Q: Which surface of the target does this antibody Fv cover? The target is a glutaredoxin domain-containing protein from Eubacteriales.

Target: MKVIMYGTLICEDCVEALKVLEEKKIDVDFRDFNEKTENIKGFLKYRDELAMFDEIKKENKIGIPCFVLEDETITLDVEEVMKKAECE

Starting Fv: VH: EVQLVESGGGLVQPGGSLRLSCVASGFTFSSYSMNWVRQAPGKGLEWLSYIYKSGGLTYYADSVKGRFTISRDNAKNSMYLQMNSLRAEDTAVYYCVRLQAYTPQQENTRGLGSWGQGTLVTVSS VL: DIVMTQSPLSLPVTPGEPASISCRSSQSVLLIILNQLDWYLQKPGQSPQLLIYLASKRASGVPDRFSGSGSGTDFTLKISRVEAEDVGVYYCMQNTLPLTFGQGTRLEIK

A: It covers the helix from Glu12 to Lys24, Leu9 in the preceding loop, Phe30 on a strand, and Val78, Glu79 and Met82 on another helix. Numbering is sequential along each chain; antibody residues carry VH or VL, and the rest are the target's. Every structure and effect here comes from computed predictions, not measurement.

Q: The first mutant combines VH Y59N and VL L34M. VH Tyr59 lies against Val20, Glu23 and Lys24, and VL Leu34 against Leu9. What happens?

A: Predicted binding is about the same, so the starting design stays. VH Asn59 hydrogen-bonds to Glu23, and VL Met34 reaches both Leu9 and Val15. These gains may offset the lost aromatic packing.

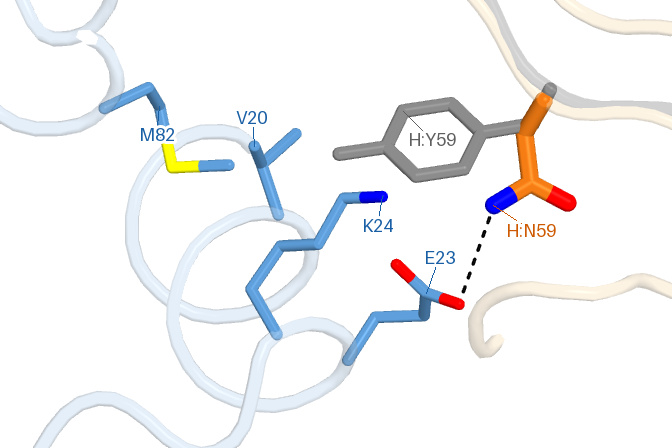
VH Y59N near Val20, Glu23, Lys24 and Met82, with the old side chain gray, the new one orange and target residues blue. These views use one predicted model apiece and draw its polar contacts as dashes; a bond that most other predictions lack is treated as absent in the text.

Q: What about VH S33N with VH P104L? VH Ser33 hydrogen-bonds to Glu16, while VH Pro104 has no lasting contact.

A: Predicted binding is stronger, and this becomes the running best. VH Asn33 keeps the bond and also packs against Glu16. VH Leu104 rests on Leu9 and forms a backbone-to-backbone hydrogen bond with it. Unlike proline, leucine has a backbone NH to donate, which may help, though neither mutation is tried alone.

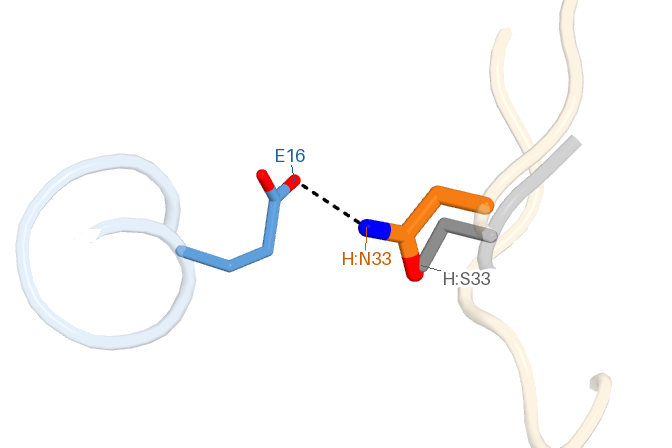
VH S33N beside Glu16.

Q: Next come VH A101S and VH G111D. VH Ala101 touches Val15, Glu16 and Lys19, its backbone bonding to Glu16. VH Gly111 makes no steady contact.

A: The pair gives stronger predicted binding and is carried forward. VH Ser101 hydrogen-bonds to Glu16 and Lys19, and VH Thr103 gains contact with Cys11. A small hydroxyl plausibly suits these charged neighbors, but VH Asp111, still off the target, could contribute indirectly.

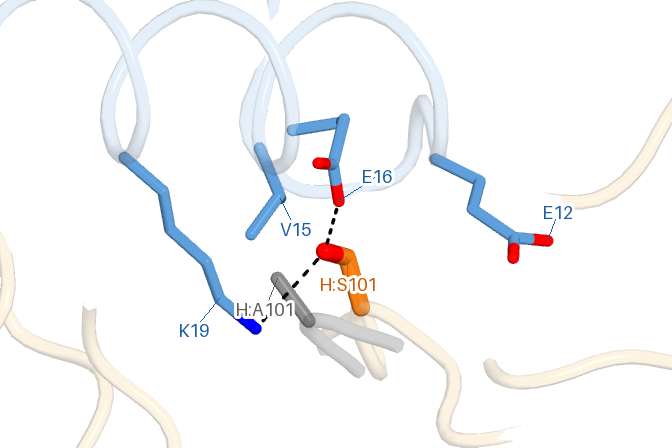
VH A101S among Glu12, Val15, Glu16 and Lys19.

Q: And VH Y102V with VL I33K? VH Tyr102 only grazes Val15, and VL Ile33 sits on Leu9.

A: Predicted binding is weaker, so both are dropped. VH Val102 remains marginal. VL Lys33 forms a salt bridge with Glu35, but it and VL Leu34 both leave Leu9. An exposed ion pair probably repays little of that hydrophobic cover.

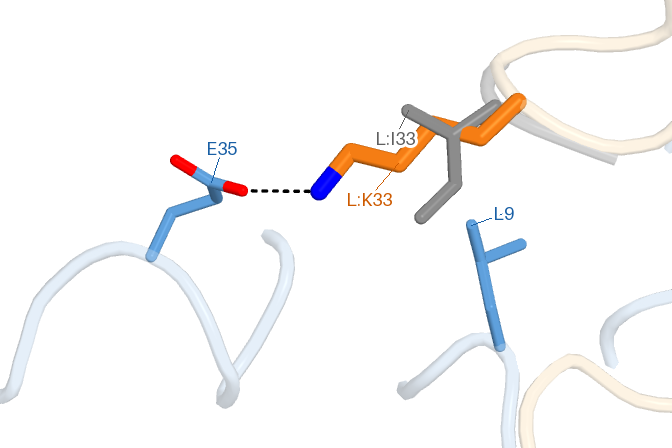
VL I33K with Leu9 and Glu35.

Q: Suppose VH S101A is paired with VL I32Y. VH Ser101 bonds to Glu16 and Lys19, and VL Ile32 contacts Leu9 and Phe30.

A: There is little change in predicted binding, and the running best stands. VH Ala101 loses those bonds but still packs against Val15 and Glu16, while VL Tyr32 touches Leu18 and Phe30. Either the hydroxyl matters little or the tyrosine compensates.

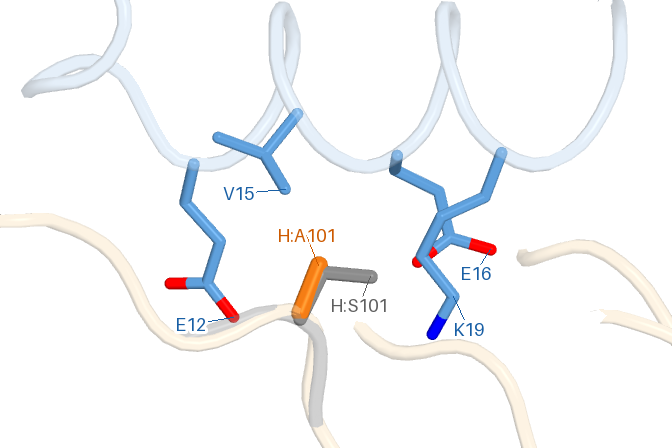
VH S101A among Glu12, Val15, Glu16 and Lys19.

Q: How do VH Y50R and VH S101D fare? Both existing residues pack against Glu16 and hydrogen-bond to it.

A: Predicted binding is far weaker, and neither is kept. The antibody shifts to a different pose, with VH Arg50 off the target and VH Asp101 just brushing Glu12. A carboxylate near Glu12 and Glu16 is likely repelled, although the arginine may also disturb the fit.

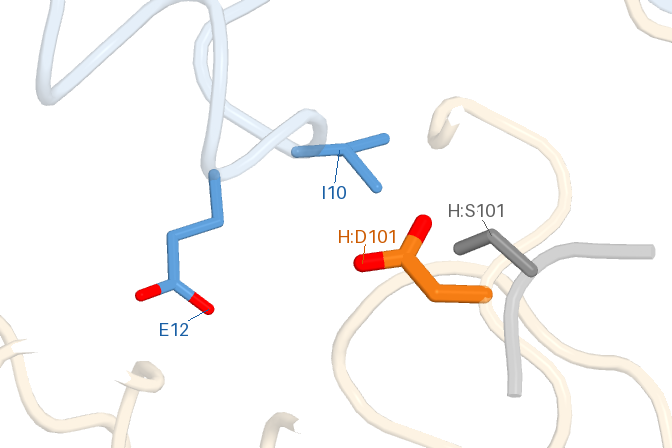
VH S101D near Ile10 and Glu12, with the old binder laid onto the new pose.

Q: Take VH Y50I with VH S54R. VH Tyr50 bonds to Glu16, and VH Ser54 to Glu79.

A: This mutant is set aside, with much weaker predicted binding. VH Arg54 gains a salt bridge to Asp77, but VH Ile50 makes no stable contact, and VH Asn33 and VH Ser101 each lose an interaction with Glu16. Loosening the hold on that glutamate seems to outweigh the new bridge.

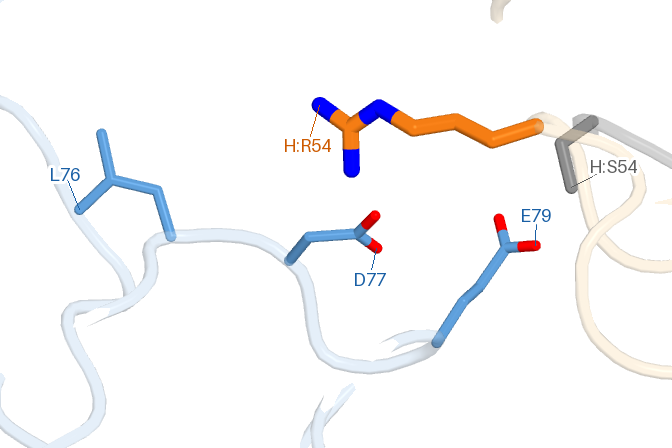
VH S54R beside Leu76, Asp77 and Glu79.

Q: What of VH S101R and VL L34F? VH Ser101 sits against Val15 and Glu16, bonding to Glu16 and Lys19, and VL Leu34 covers Leu9 and Val15.

A: Predicted binding becomes far weaker, leaving the running best in place. VL Phe34 keeps the same partners. VH Arg101 trades the serine's contacts for a salt bridge with Glu12, and VH Thr103 stops packing on Ile10 and Cys11. Arginine may be too long for this spot, despite a charge that suits the acids.

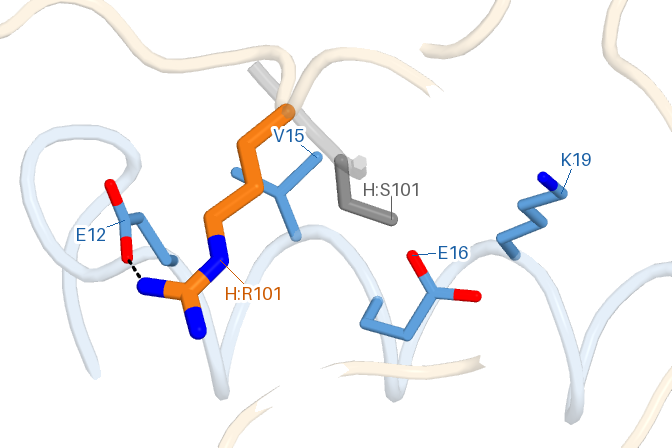
VH S101R among Glu12, Val15, Glu16 and Lys19.

Q: Consider VH L104I with VL L97P. VH Leu104 holds Leu9 by packing and a backbone bond, and VL Leu97 lies across Val20 and Glu23.

A: The prediction is weaker binding, so neither goes forward. VH Ile104 preserves both interactions and adds Ile10, whereas VL Pro97 hardly reaches Lys19 and Glu23. Lost packing on the helix is the likelier cause.

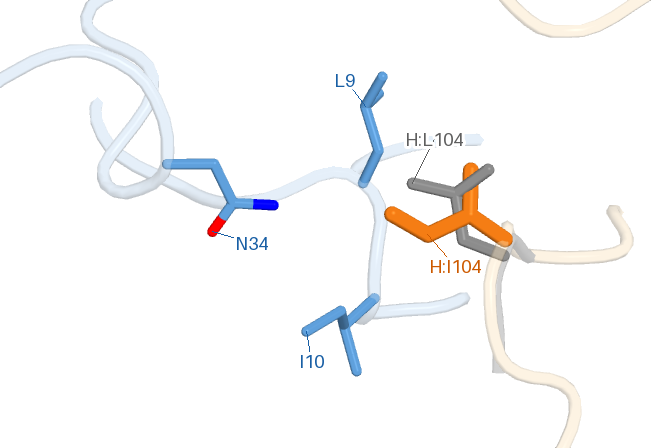
VH L104I near Leu9, Ile10 and Asn34.

Q: What comes of VH T58I and VL P98L? Neither old residue touches the target consistently.

A: Predicted binding is stronger, making this the running best. VL Leu98 packs against Glu23, presumably along its carbon chain, while VH Ile58 stays clear of the target. VH Lys53 gains a salt bridge to Glu16 as VH Tyr50 loses its hydrogen bond there. The added packing and the bridge may both help.

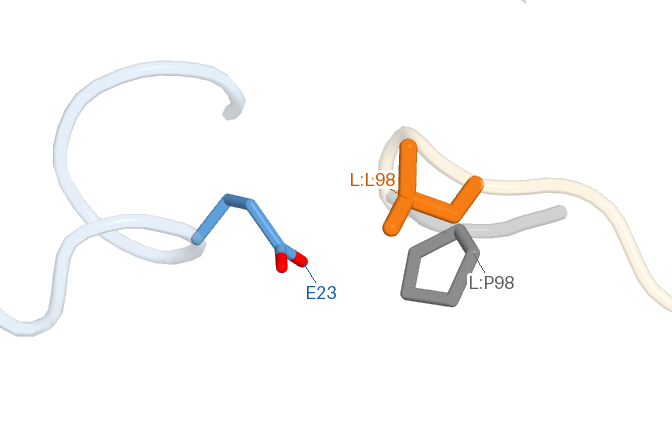
VL P98L beside Glu23.

Q: How about VH Y52W with VL I33L? VH Tyr52 bonds to Glu16 and packs against it and Glu79. VL Ile33 rests on Leu9.

A: Far weaker predicted binding rules this pair out. VH Trp52 touches Glu16, Val20 and Val78 but lacks the tyrosine's hydrogen bond. VL Leu33 leaves Leu9, and its neighbors release Leu18 and Phe30. Both the missing hydroxyl and the loosened VL loop could be responsible.

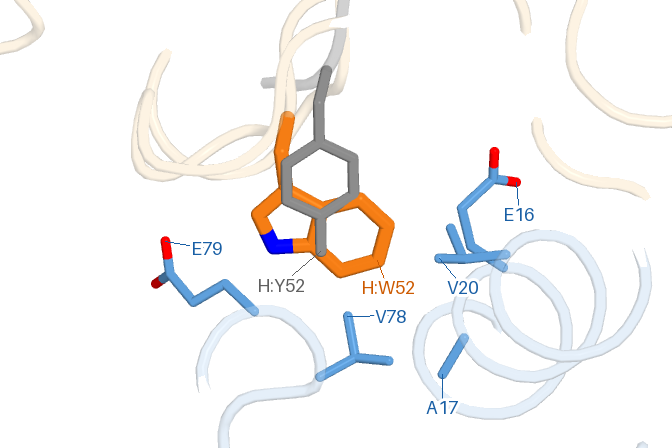
VH Y52W among Glu16, Ala17, Val20, Val78 and Glu79.

Q: Now VH G56N and VH Y59V. VH Gly56 skims Glu79, and VH Tyr59 leans on Glu23.

A: Here predicted binding is weaker, and the running best is unchanged. VH Asn56 hydrogen-bonds to Glu79, but VH Val59 loses the target. The earlier asparagine at VH position 59 still reached Glu23, so keeping that contact may matter more than having a ring.

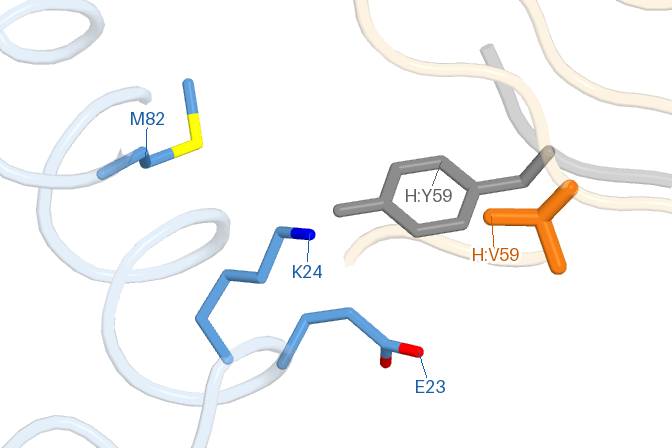
VH Y59V near Glu23, Lys24 and Met82.

Q: And VH L57M with VL I33F? VH Leu57 contacts Val20 and Glu79, and VL Ile33 contacts Leu9.

A: Binding is predicted to be weaker, so these are dropped. VH Met57 keeps both partners and adds Met82, and VL Phe33 stays on Leu9. The contacts do not explain the loss.

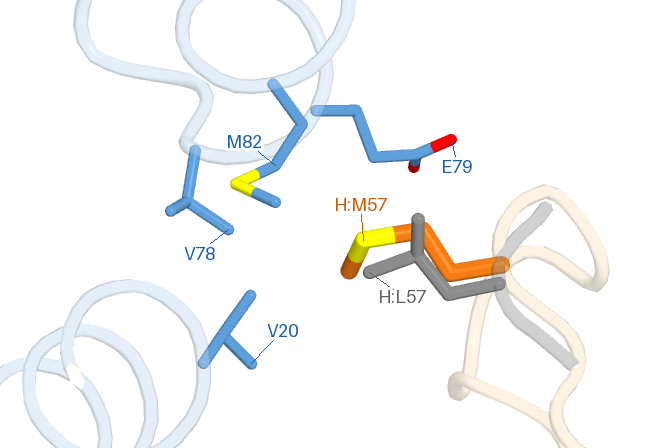
VH L57M among Val20, Val78, Glu79 and Met82.

Q: What if those same residues, on Val20 and Glu79 and on Leu9, become VH L57I and VL I33Q?

A: Predicted binding is much weaker, and neither stays. VH Ile57 exchanges Val20 for Met82, polar VL Gln33 scarcely meets Leu9, and VH Asn33 loses its bond to Glu16. Poorer cover of Leu9 and Val20 probably contributes, along with the looser hold on Glu16.

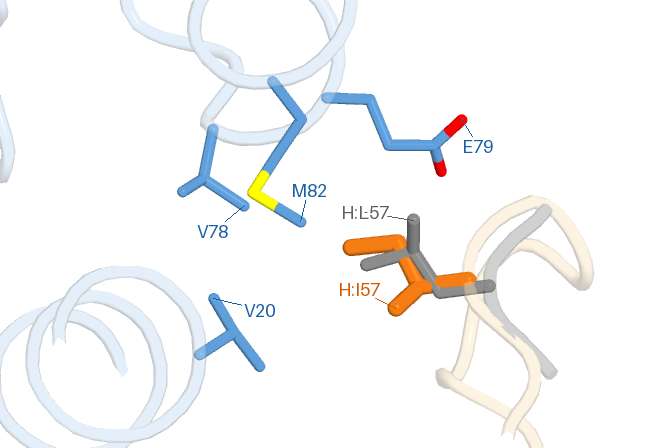
VH L57I among Val20, Val78, Glu79 and Met82.

Q: Then there is VH L104V with VL L31F. VH Leu104 packs against Leu9 and Ile10, with its backbone bond to Leu9, and VL Leu31 against Leu18 and Lys19.

A: The result is weaker predicted binding, so the running best holds. VH Val104 keeps those interactions. VL Phe31 adds Glu22, but VL Asn95 loses a hydrogen bond to Lys19 and VL Leu34 leaves Leu9. The ring may displace its neighbors, though VL Gln36 does gain a bond to Lys19.

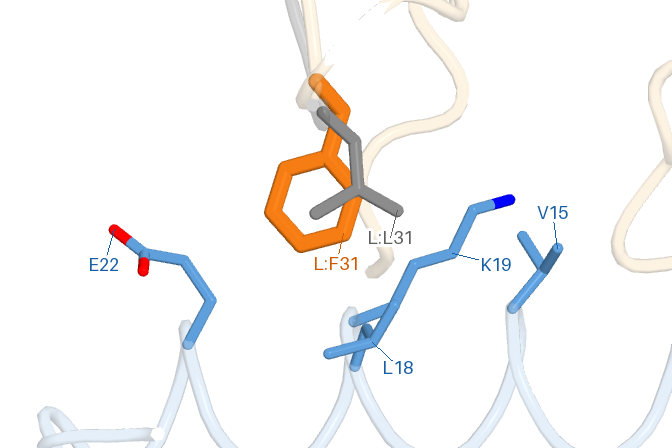
VL L31F near Val15, Leu18, Lys19 and Glu22.

Q: Which design is best overall?

A: The one carrying VH S33N, T58I, A101S, P104L and G111D with VL P98L. Its predicted binding is far stronger than the starting design's, and its interface is modelled with confidence.

Its sequence is: VH: EVQLVESGGGLVQPGGSLRLSCVASGFTFSSYNMNWVRQAPGKGLEWLSYIYKSGGLIYYADSVKGRFTISRDNAKNSMYLQMNSLRAEDTAVYYCVRLQSYTLQQENTRDLGSWGQGTLVTVSS VL: DIVMTQSPLSLPVTPGEPASISCRSSQSVLLIILNQLDWYLQKPGQSPQLLIYLASKRASGVPDRFSGSGSGTDFTLKISRVEAEDVGVYYCMQNTLLLTFGQGTRLEIK

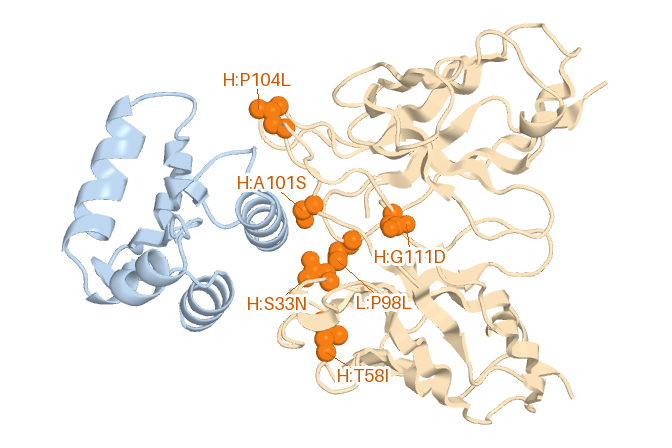
The final complex, with the target pale blue, the binder pale orange and side chains that differ from the start as orange spheres.

Q: What does this target want from a binder?

A: The predictions favor hydrophobic cover over Leu9, Ile10, Leu18 and Phe30, supplied by VH Leu104, with its backbone bond, and by VL Leu31, Ile32, Ile33 and Leu34. Glu16 suits hydrogen-bond donors and a positive charge, from VH Asn33, Tyr52 and Lys53, with a small, uncharged residue at VH position 101. Lys19 and Glu79 take polar partners in VL Asn95 and VH Ser54. Val20 and Glu23 favor side chains long enough to reach them, such as VH Leu57 and Tyr59 and VL Leu97 and Leu98.

The predictions disfavor charge at VH position 101, replacing VH Tyr50, VH Tyr52 or VL Ile33, and trading existing packing for a new salt bridge. Since the mutations come in pairs, each single-position preference remains an inference.